A tryptophan on a helix of the target, an insertion element IS402-like domain-containing protein, lies against both chains of the starting antibody Fv. Around it are other hydrophobic side chains and several arginines.

Target sequence: MLTEAQWAVLAPLLEGCRPRGKTQPHDLKRTVDAILWRHWHDTNWRAVPDQYGPWWMAAQTFIRWSRLGVWEQLLARLESHFEEAGLPVPVIDHDEFAYGGARKKELQDSELQVRQIANMLLSVQQQAAVA

Starting Fv: VH: QVQLVQSGAEVKKPGSSVKVSCKASGGTSDIAFIHWVRQAPGQGLEWMGGIETEFGLIDYNQRFKGRVTITADESTSTAYMELSSLRSEDTAVYYCARMPLDDEDYDALVYWGQGTLVTVSS VL: DIVMTQTPLSLSVTPGQPASISCRSSQSLLPSNSNSFLHWYLQKPGQSPQLLIYFDSNRASGVPDRFSGSGSGTDFTLKISRVEAEDVGVYYCMQQLKPPWTFGQGTKLEIK

The two are predicted to dock like this:
């Protein structure tokens, strides 16, 4: 899902926001790819391709990081990175996206944050601008 | 400090149904990712299915082929497992279990209920 | 379904001695480039299962360091460096890669 260049932008920012667990996730990039894929394509969790690991693991990680404020912090750091690099921050019209049915407000906010993160990273690739 | 408290033991006749409850309490009352595992007397563990309540996702072990129904009521922090068309081989202890949703990095079944004995006898 | 096969099914150990339990899966639990989707549980007499080891080698919170897990792909081992009386119970391996999630038959550990 993310290219090496996109991951190189996101991974350092995410590492500063992630929970301080004793064990690194088995495949952090694959889990992030699954979460971004789901929100970029606006699908249910079961539609996530098997190459990104079990859909339930991605869903659990999304919820966990929502409750820990990871997505909010990550988005803020990514926006700062774009600003420092002189990159435009694309604006998403939230009314254009059907959301995958999170019921609680904080997770609904996190879905919007993840969609914006995905849009920022994929827009960088499409513009061929890697700061 | 998460606690999963299950309903009491039940004695059922073949062909009937049983509905076991699992109430989450303690630090978080969240019933997201509740799974059901059973254990026949003197036997091993068998996964039956699970529910993710935030998105309404349910997964079943096809071995039970439509006999199991897993539901949840978020307003009472309670998950349910109903097993229909009971047979004598369904006699087992039924556990609910949950994955952690806090700052831990492992996606295994960590929190377990005390178990509910269901006896099916004619 | 992925079949999980444990050996031995029963183990009798003198306190202070090591113990080793093997688990073999019918398919690789390492789908691409990460940890195997293999967990170990202990069920003490009259209790619910408790997690010991997750993702083949990581100790769960509160689990003593005398417990260790290792393995690759299809072959996994749980080791107890020095068995204590509190270690009695039935040990299960479990795969969480593909539904239905499946357990091994269990290994009953007893003290001589």
């Amino acid at each position: 899902m993310l290219t090496e260049a996109q991951w190189a932008v996101l991974a350092p920012l995410l590492e500063g926001c992630r929970p301080r667990g004793k064990t690194q996730p088995h495949d952090l990039k694959r889990t992030v790819d699954a979460i971004l894929w789901r929100h970029w394509h606006d699908t249910n969790w079961r539609a996530v391709p098997d190459q990104y690991g079990p859909w339930w693991m991605a869903a659990q990680t999304f919820i966990r990081w929502s409750r820990l404020g990871v997505w909010e912090q990550l988005l803020a750091r990514l926006e700062s990175h774009f600003e420092e690099a002189g990159l435009p921050v694309p604006v998403i019209d939230h009314d254009e996206f059907a959301y995958g049915g999170a019921r609680k407000k904080e997770l609904q906010d996190s879905e919007l944050q993840v969609r914006q993160i995905a849009n920022m990273l994929l827009s960088v690739q499409q513009q061929a601008a890697v700061a | 400090q998460v606690q999963l408290v299950q309903s009491g033991a039940e004695v059922k006749k073949p062909g009937s149904s049983v509905k076991v409850s699992c109430k989450a309490s303690g630090g978080t009352s969240d019933i997201a990712f509740i799974h059901w595992v059973r254990q026949a007397p003197g036997q091993g563990l068998e996964w039956m299915g699970g529910i993710e309540t935030e998105f309404g996702l349910i997964d079943y072990n096809q071995r039970f082929k439509g006999r199991v129904t897993i539901t949840a009521d978020e307003s009472t922090s309670t998950a349910y497992m109903e097993l229909s068309s009971l047979r004598s081989e369904d006699t087992a202890v039924y556990y609910c279990a949950r994955m952690p949703l806090d700052d831990e990095d492992y996606d295994a079944l960590v929190y377990w209920g005390q178990g509910t004995l269901v006896t099916v006898s004619s | 379904d992925i079949v999980m096969t444990q050996t031995p099914l029963s183990l009798s150990v003198t306190p202070g001695q090591p113990a080793s339990i093997s688990c073999r899966s019918s398919q690789s639990l390492l789908p691409s480039n990460s940890n195997s989707f293999l967990h170990w549980y202990l069920q003490k007499p009259g209790q619910s299962p408790q997690l010991l080891i997750y993702f083949d080698s990581n100790r769960a919170s509160g689990v003593p360091d005398r417990f260790s897990g290792s393995g690759s792909g299809t072959d996994f081992t749980l080791k107890i460096s020095r068995v204590e009386a509190e270690d009695v119970g039935v040990y299960y391996c479990m795969q969480q890669l593909k539904p239905p999630w499946t357990f091994g038959q269990g290994t009953k550990l007893e003290i001589k």

All structures and binding outcomes here are computed, and none has been measured. Numbering runs sequentially along each chain rather than by an antibody scheme. Binder residues are marked VH or VL, and unmarked residues belong to the target. Each variant is made from, and compared with, the best design so far, called the baseline.

## Variant 1: VH D30G, L101F and D107E

VH D30 in CDR-H1 forms a salt bridge with R67. In CDR-H3, VH L101 only grazes the target, while VH D107 rests on W56 and M57, hydrogen-bonds to Q60 and pairs with R64. Under these three mutations, the predicted interface becomes neither stronger nor weaker.

VH G30 loses contact, VH F101 lies against I63, R64 and R67, and VH E107 trades its former polar partners for T61. Added packing may offset the lost interactions. The baseline stays.

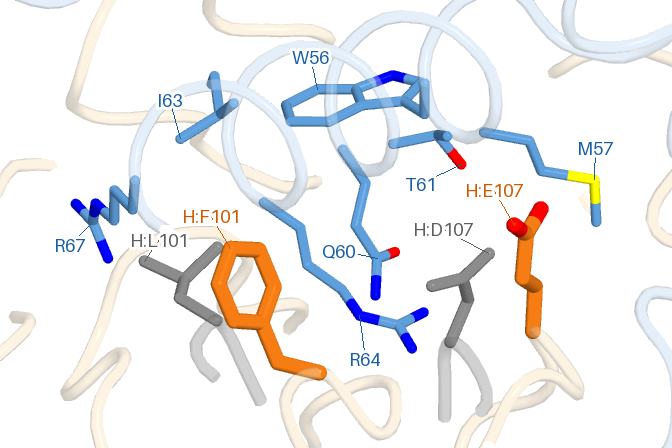
VH D107E and L101F near target Q60, T61, R64 and R67, with old side chains gray, new ones orange and target residues blue. In every panel, a dashed line is a polar contact in that particular model; the text follows the consensus of the predictions, so the two can differ.

## Variant 2: VL N35Q

VL N35 in CDR-L1 sits against H26. Following VL N35Q, the binder is expected to bind about as tightly as the baseline. The longer amide only brushes P25 and H26, suggesting that the original contact contributes little. The mutation is not kept.

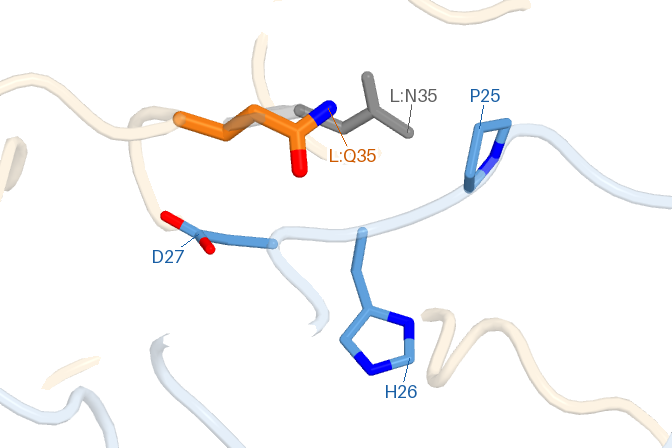
VL N35Q beside target P25, H26 and D27.

## Variant 3: VH D30N and F33S, VL F55A

VH D30 pairs with R67, VH F33 in the same loop covers A59, Q60 and I63, and VL F55 in CDR-L2 touches M57. Together, the mutations leave a weaker predicted binder.

The salt bridge disappears, the two small side chains hardly reach the target, and the binder shifts position. Removing two aromatic rings and a charge plausibly costs both packing and attraction, though no single mutation can be blamed. All are discarded.

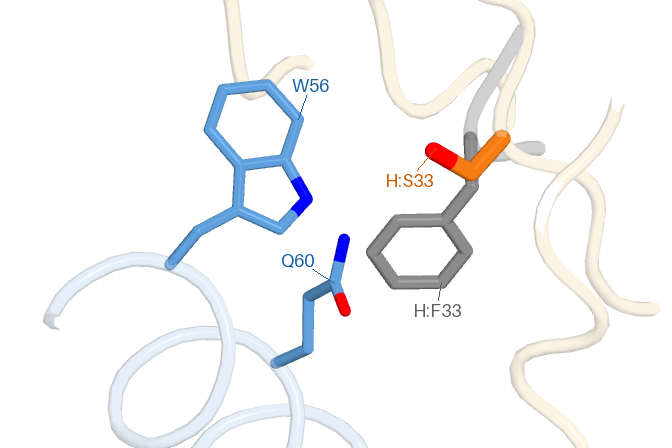
VH F33S near target W56 and Q60, with the old binder laid onto the new pose.

## Variant 4: VH G56D and L101Q

VH G56 in CDR-H2 scarcely meets R103, and VH L101 skims Q60, R64 and R67. This variant is predicted to keep roughly the affinity of the baseline.

VH D56 gains a salt bridge with R103, while VH Q101 remains marginal. A new charge pair may do little more than repay the cost of displacing water. Neither mutation is retained.

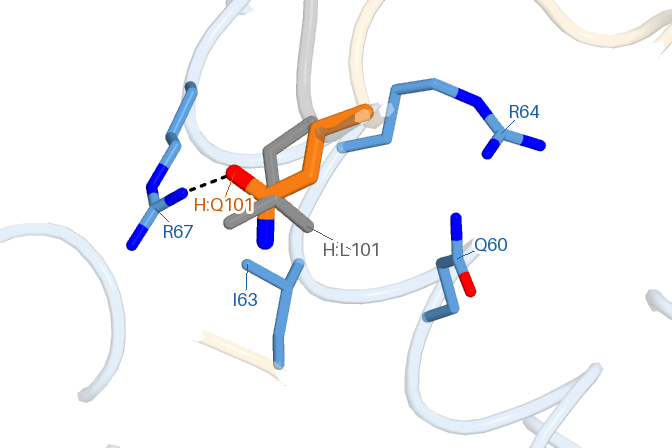
VH L101Q near target Q60, I63, R64 and R67.

## Variant 5: VH M99I and D107Y, VL P31L

VH M99 in CDR-H3 lies on W56 and Q60, VH D107 contacts W56, M57, Q60 and R64, and VL P31 in CDR-L1 just reaches R30. With these mutations, modelled binding improves, and all three enter the baseline.

VH Y107 spreads across H26, M57, Q60 and R64 and hydrogen-bonds to T61 and R64. VL L31 meets H26, P54 and M57, and its backbone bonds to R30, while VH I99 makes little contact. Broader packing probably outweighs the lost salt bridge, but the individual contributions are not separated.

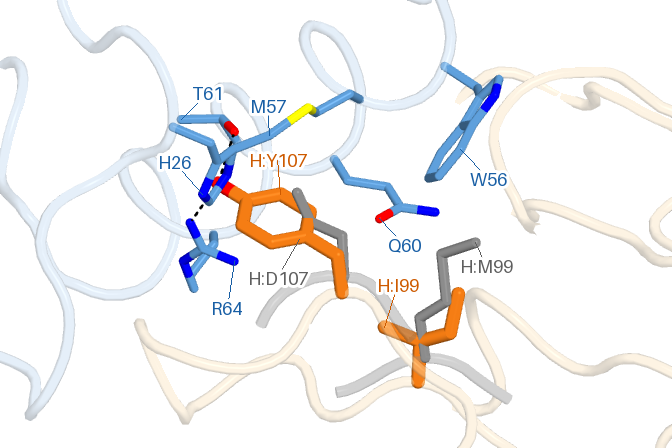
VH D107Y and M99I among target H26, W56, M57, Q60, T61 and R64.

## Variant 6: VH I58Y

VH I58 in CDR-H2 hydrogen-bonds to R46 through its backbone. After VH I58Y, computed affinity is about level with the baseline. Tyrosine makes the same main-chain bond, which likely explains the tolerance. Isoleucine stays.

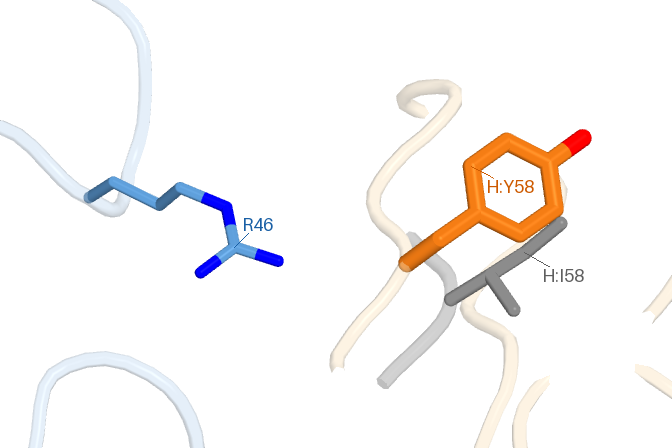
VH I58Y beside target R46.

## Variant 7: VL F37L and Y54L

VL F37 in CDR-L1 now rests on P54 and W56, and the framework residue VL Y54 grazes T23. Under the two mutations, predicted interface strength is essentially unchanged.

VL L37 contacts W56 and M57, and VL L54 settles against T23. Leucine seems to supply enough nonpolar surface in place of these rings, but the pair is not carried forward.

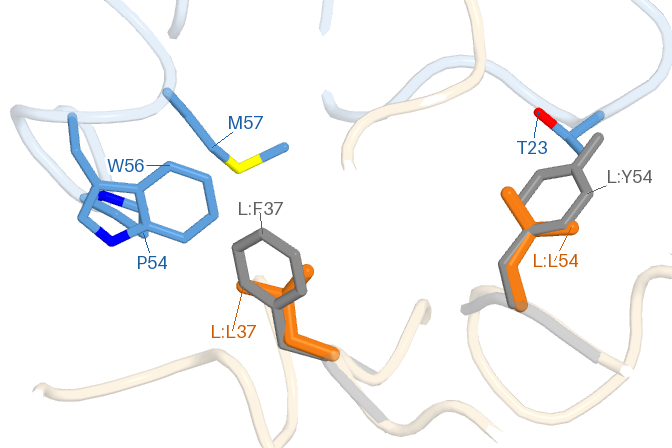
VL F37L and Y54L with target T23, P54, W56 and M57.

## Variant 8: VL W101I

VL W101 in CDR-L3 leans on the target's W56. Following VL W101I, the Fv is expected to hold the target about as tightly as before.

Isoleucine makes no lasting contact. New interactions elsewhere, including a salt bridge from VH E54 to K104, may compensate. The baseline keeps its tryptophan.

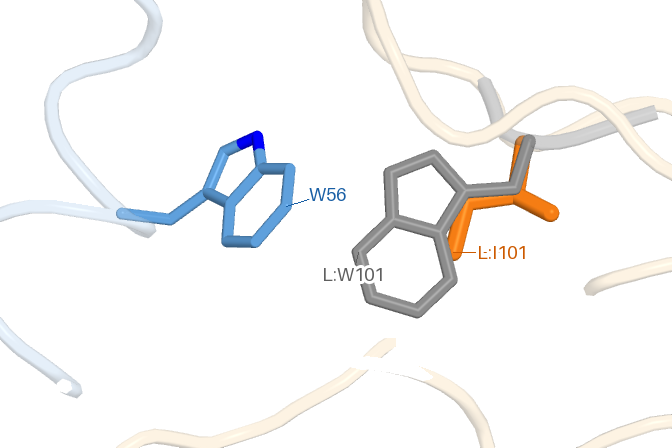
VL W101I beside target W56.

## Variant 9: VH A32V and F55W

VH A32 in CDR-H1 has no stable partner, whereas VH F55 in CDR-H2 sits among W45, F62, I63 and L107. The mutations yield a stronger predicted binder, which becomes the baseline.

VH W55 retains W45, F62 and I63 and meets G101 and A102 in place of L107. VH V32 only brushes I63 and R67. The larger ring may fill this hydrophobic patch better, although a contribution from valine cannot be excluded.

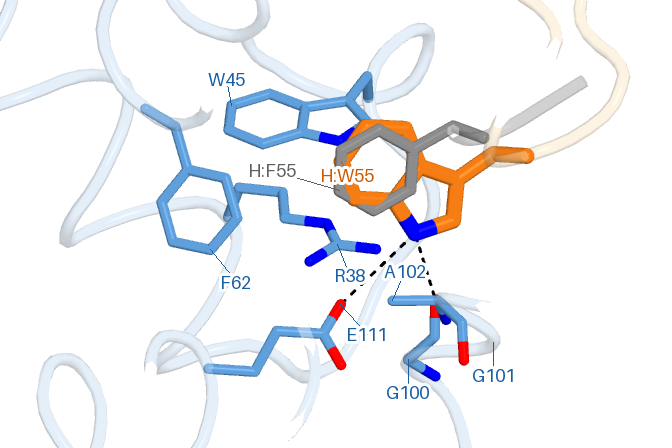
VH F55W among target W45, F62, G100, G101, A102 and E111.

## Variant 10: VL P99F

VL P99 in CDR-L3 touches W56. The VL P99F variant is predicted to gain affinity and is adopted as the baseline.

Phenylalanine lies against both W55 and W56. This mutation earns the credit alone, and the likely reason is wider aromatic packing on the adjacent tryptophans, although contacts also change around R30 and K104.

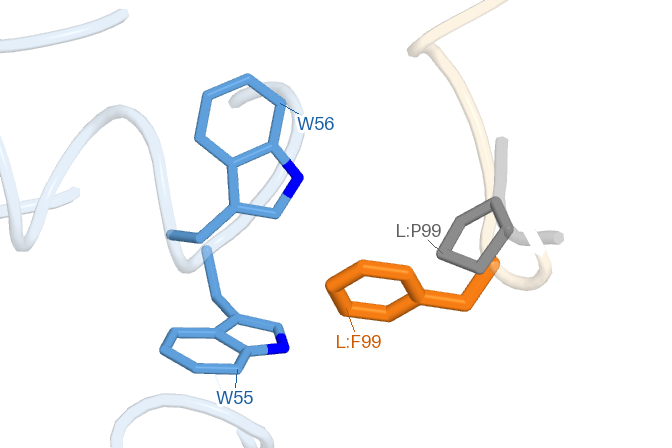
VL P99F with target W55 and W56.

## Variant 11: VH W55F and Y107D, VL L31P

These mutations restore three starting residues. In the current baseline, VH W55 supplements its packing with hydrogen bonds to E111 and the G100 backbone, VH Y107 contacts H26 and the helix from W56 to R64, and VL L31 rests on R30. With the reversions, computed binding suffers, so the baseline stands.

VH F55 still fits the patch but has no side-chain hydrogen-bond donor. VH D107 regains its R64 salt bridge while covering less surface, and VL P31 scarcely reaches R30. The result supports the value of the larger residues as a group.

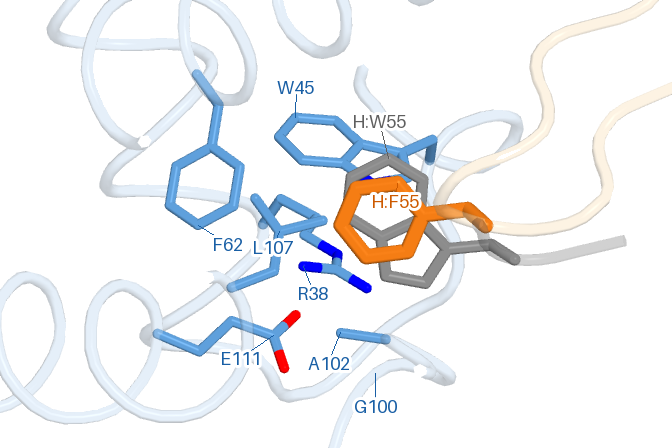
VH W55F among target W45, F62, G100, A102, L107 and E111.

## Variant 12: VH L101Y

VH L101 now lies against Q60. After VH L101Y, the binder shows a predicted loss in affinity, and leucine is retained.

Tyrosine leaves Q60 for R64 and R67. It might disturb the way CDR-H3 sits around R64, but the contacts do not establish a cause. Phenylalanine was tolerated here in variant 1, with other mutations and an earlier baseline.

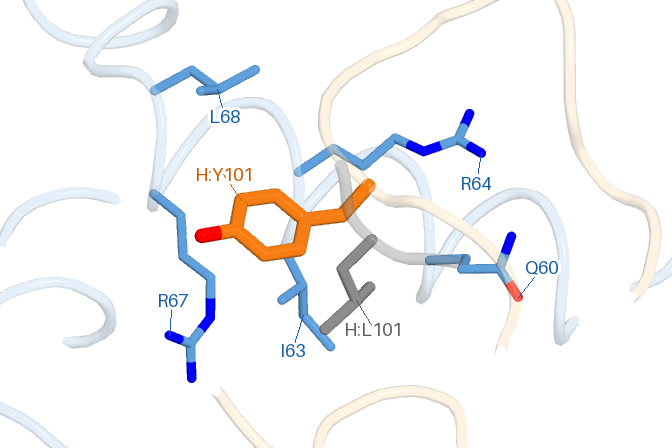
VH L101Y near target Q60, I63, R64, R67 and L68.

## Variant 13: VL L31E

VL L31 rests against R30. Under VL L31E, the modelled interface is about as strong as before.

Glutamate forms a salt bridge with R30, while VL S34 loses its hydrogen bond to that arginine. One interaction appears to substitute for others, and the baseline is unchanged.

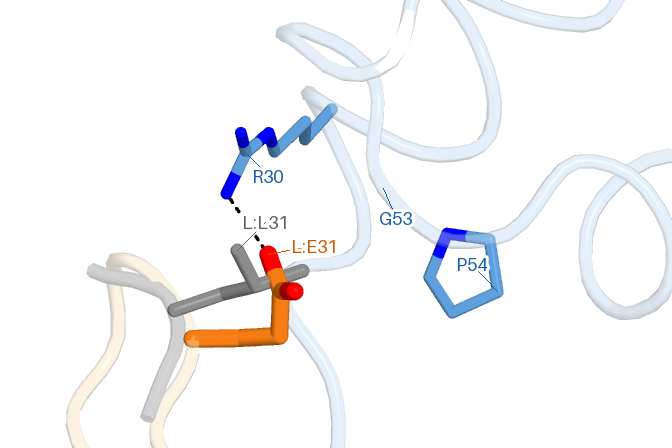
VL L31E near target R30, G53 and P54.

## Variant 14: VH V32I, VL W101I

VH V32 lightly touches I63 and R67, and VL W101 contacts W56. Following these mutations, the Fv is expected to bind less tightly, and neither is kept.

VH I32 gains packing on I63, but VL I101 loses W56, and VH E104 loses a hydrogen bond to W65. Since VL W101I alone was tolerated earlier, the cost may come from the bulkier VH I32, the combination or the changed baseline.

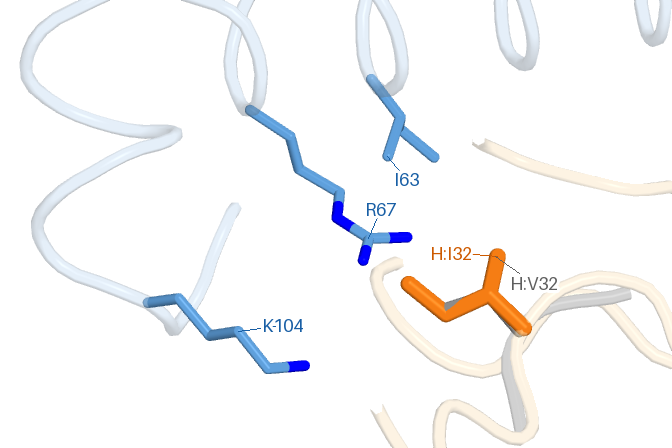
VH V32I near target I63, R67 and K104.

## Variant 15: VH D30A, VL N58S

VH D30 pairs with R67, and VL N58 in CDR-L2 sits on T23. The mutations leave a weaker binder in the prediction and are set aside.

VH A30 loses contact, while VL S58 hydrogen-bonds to T23. The missing salt bridge is a plausible cost, though it is not isolated here, and variant 1 absorbed that loss as VH E54 took over the pairing with R67.

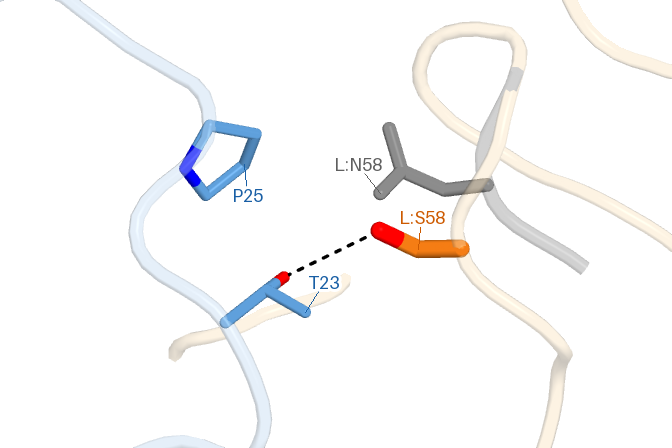
VL N58S beside target T23 and P25.

## Variant 16: VH L57W

VH L57 in CDR-H2 nestles against W45 and W55. The VH L57W variant is predicted to lose affinity, so leucine stays.

The new ring contacts N44, R46 and W55 but gives up W45, and the salt bridge from VH E54 to K104 disappears. Tryptophan is probably too large for the space that leucine occupies.

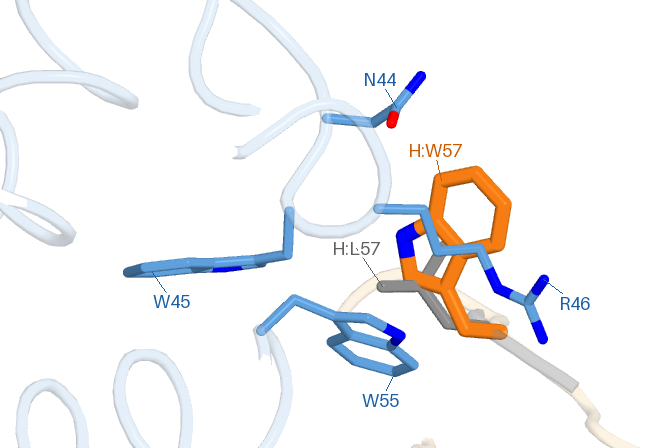
VH L57W among target N44, W45, R46 and W55.

## What the target favors

The best design overall is variant 10, with predicted binding far better than that of the starting Fv. It carries VH A32V, F55W, M99I and D107Y, together with VL P31L and P99F.

Final Fv: VH: QVQLVQSGAEVKKPGSSVKVSCKASGGTSDIVFIHWVRQAPGQGLEWMGGIETEWGLIDYNQRFKGRVTITADESTSTAYMELSSLRSEDTAVYYCARIPLDDEDYYALVYWGQGTLVTVSS VL: DIVMTQTPLSLSVTPGQPASISCRSSQSLLLSNSNSFLHWYLQKPGQSPQLLIYFDSNRASGVPDRFSGSGSGTDFTLKISRVEAEDVGVYYCMQQLKFPWTFGQGTKLEIK

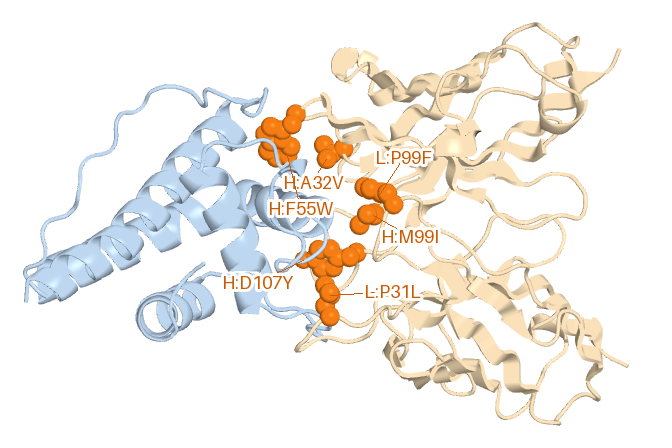
The final complex, with the target pale blue, the binder pale orange and side chains that differ from the start shown as orange spheres.

The predictions favor aromatic side chains at three sites. The clearest case is phenylalanine at VL 99, against target W55 and W56. Tryptophan at VH 55 suits the patch formed by W45, F62 and I63, and tyrosine at VH 107 suits the helix around Q60 and R64. Both combine packing with hydrogen bonds, though their evidence comes from grouped mutations.

Around these sites, the predictions favor keeping VH F33, leucines at VH 57 and VH 101, and an acid at VH 30 facing R67. VH E54 and VH D59 also pair with basic target residues but were never varied. VL 31 accepts either leucine or glutamate beside R30.

The changes to avoid are tryptophan at VH 57, tyrosine at VH 101, and stripping away several established contacts at once. Extra salt bridges bring no clear predicted gain, so the better prospect is a well-fitted ring that extends packing while preserving the neighboring contacts.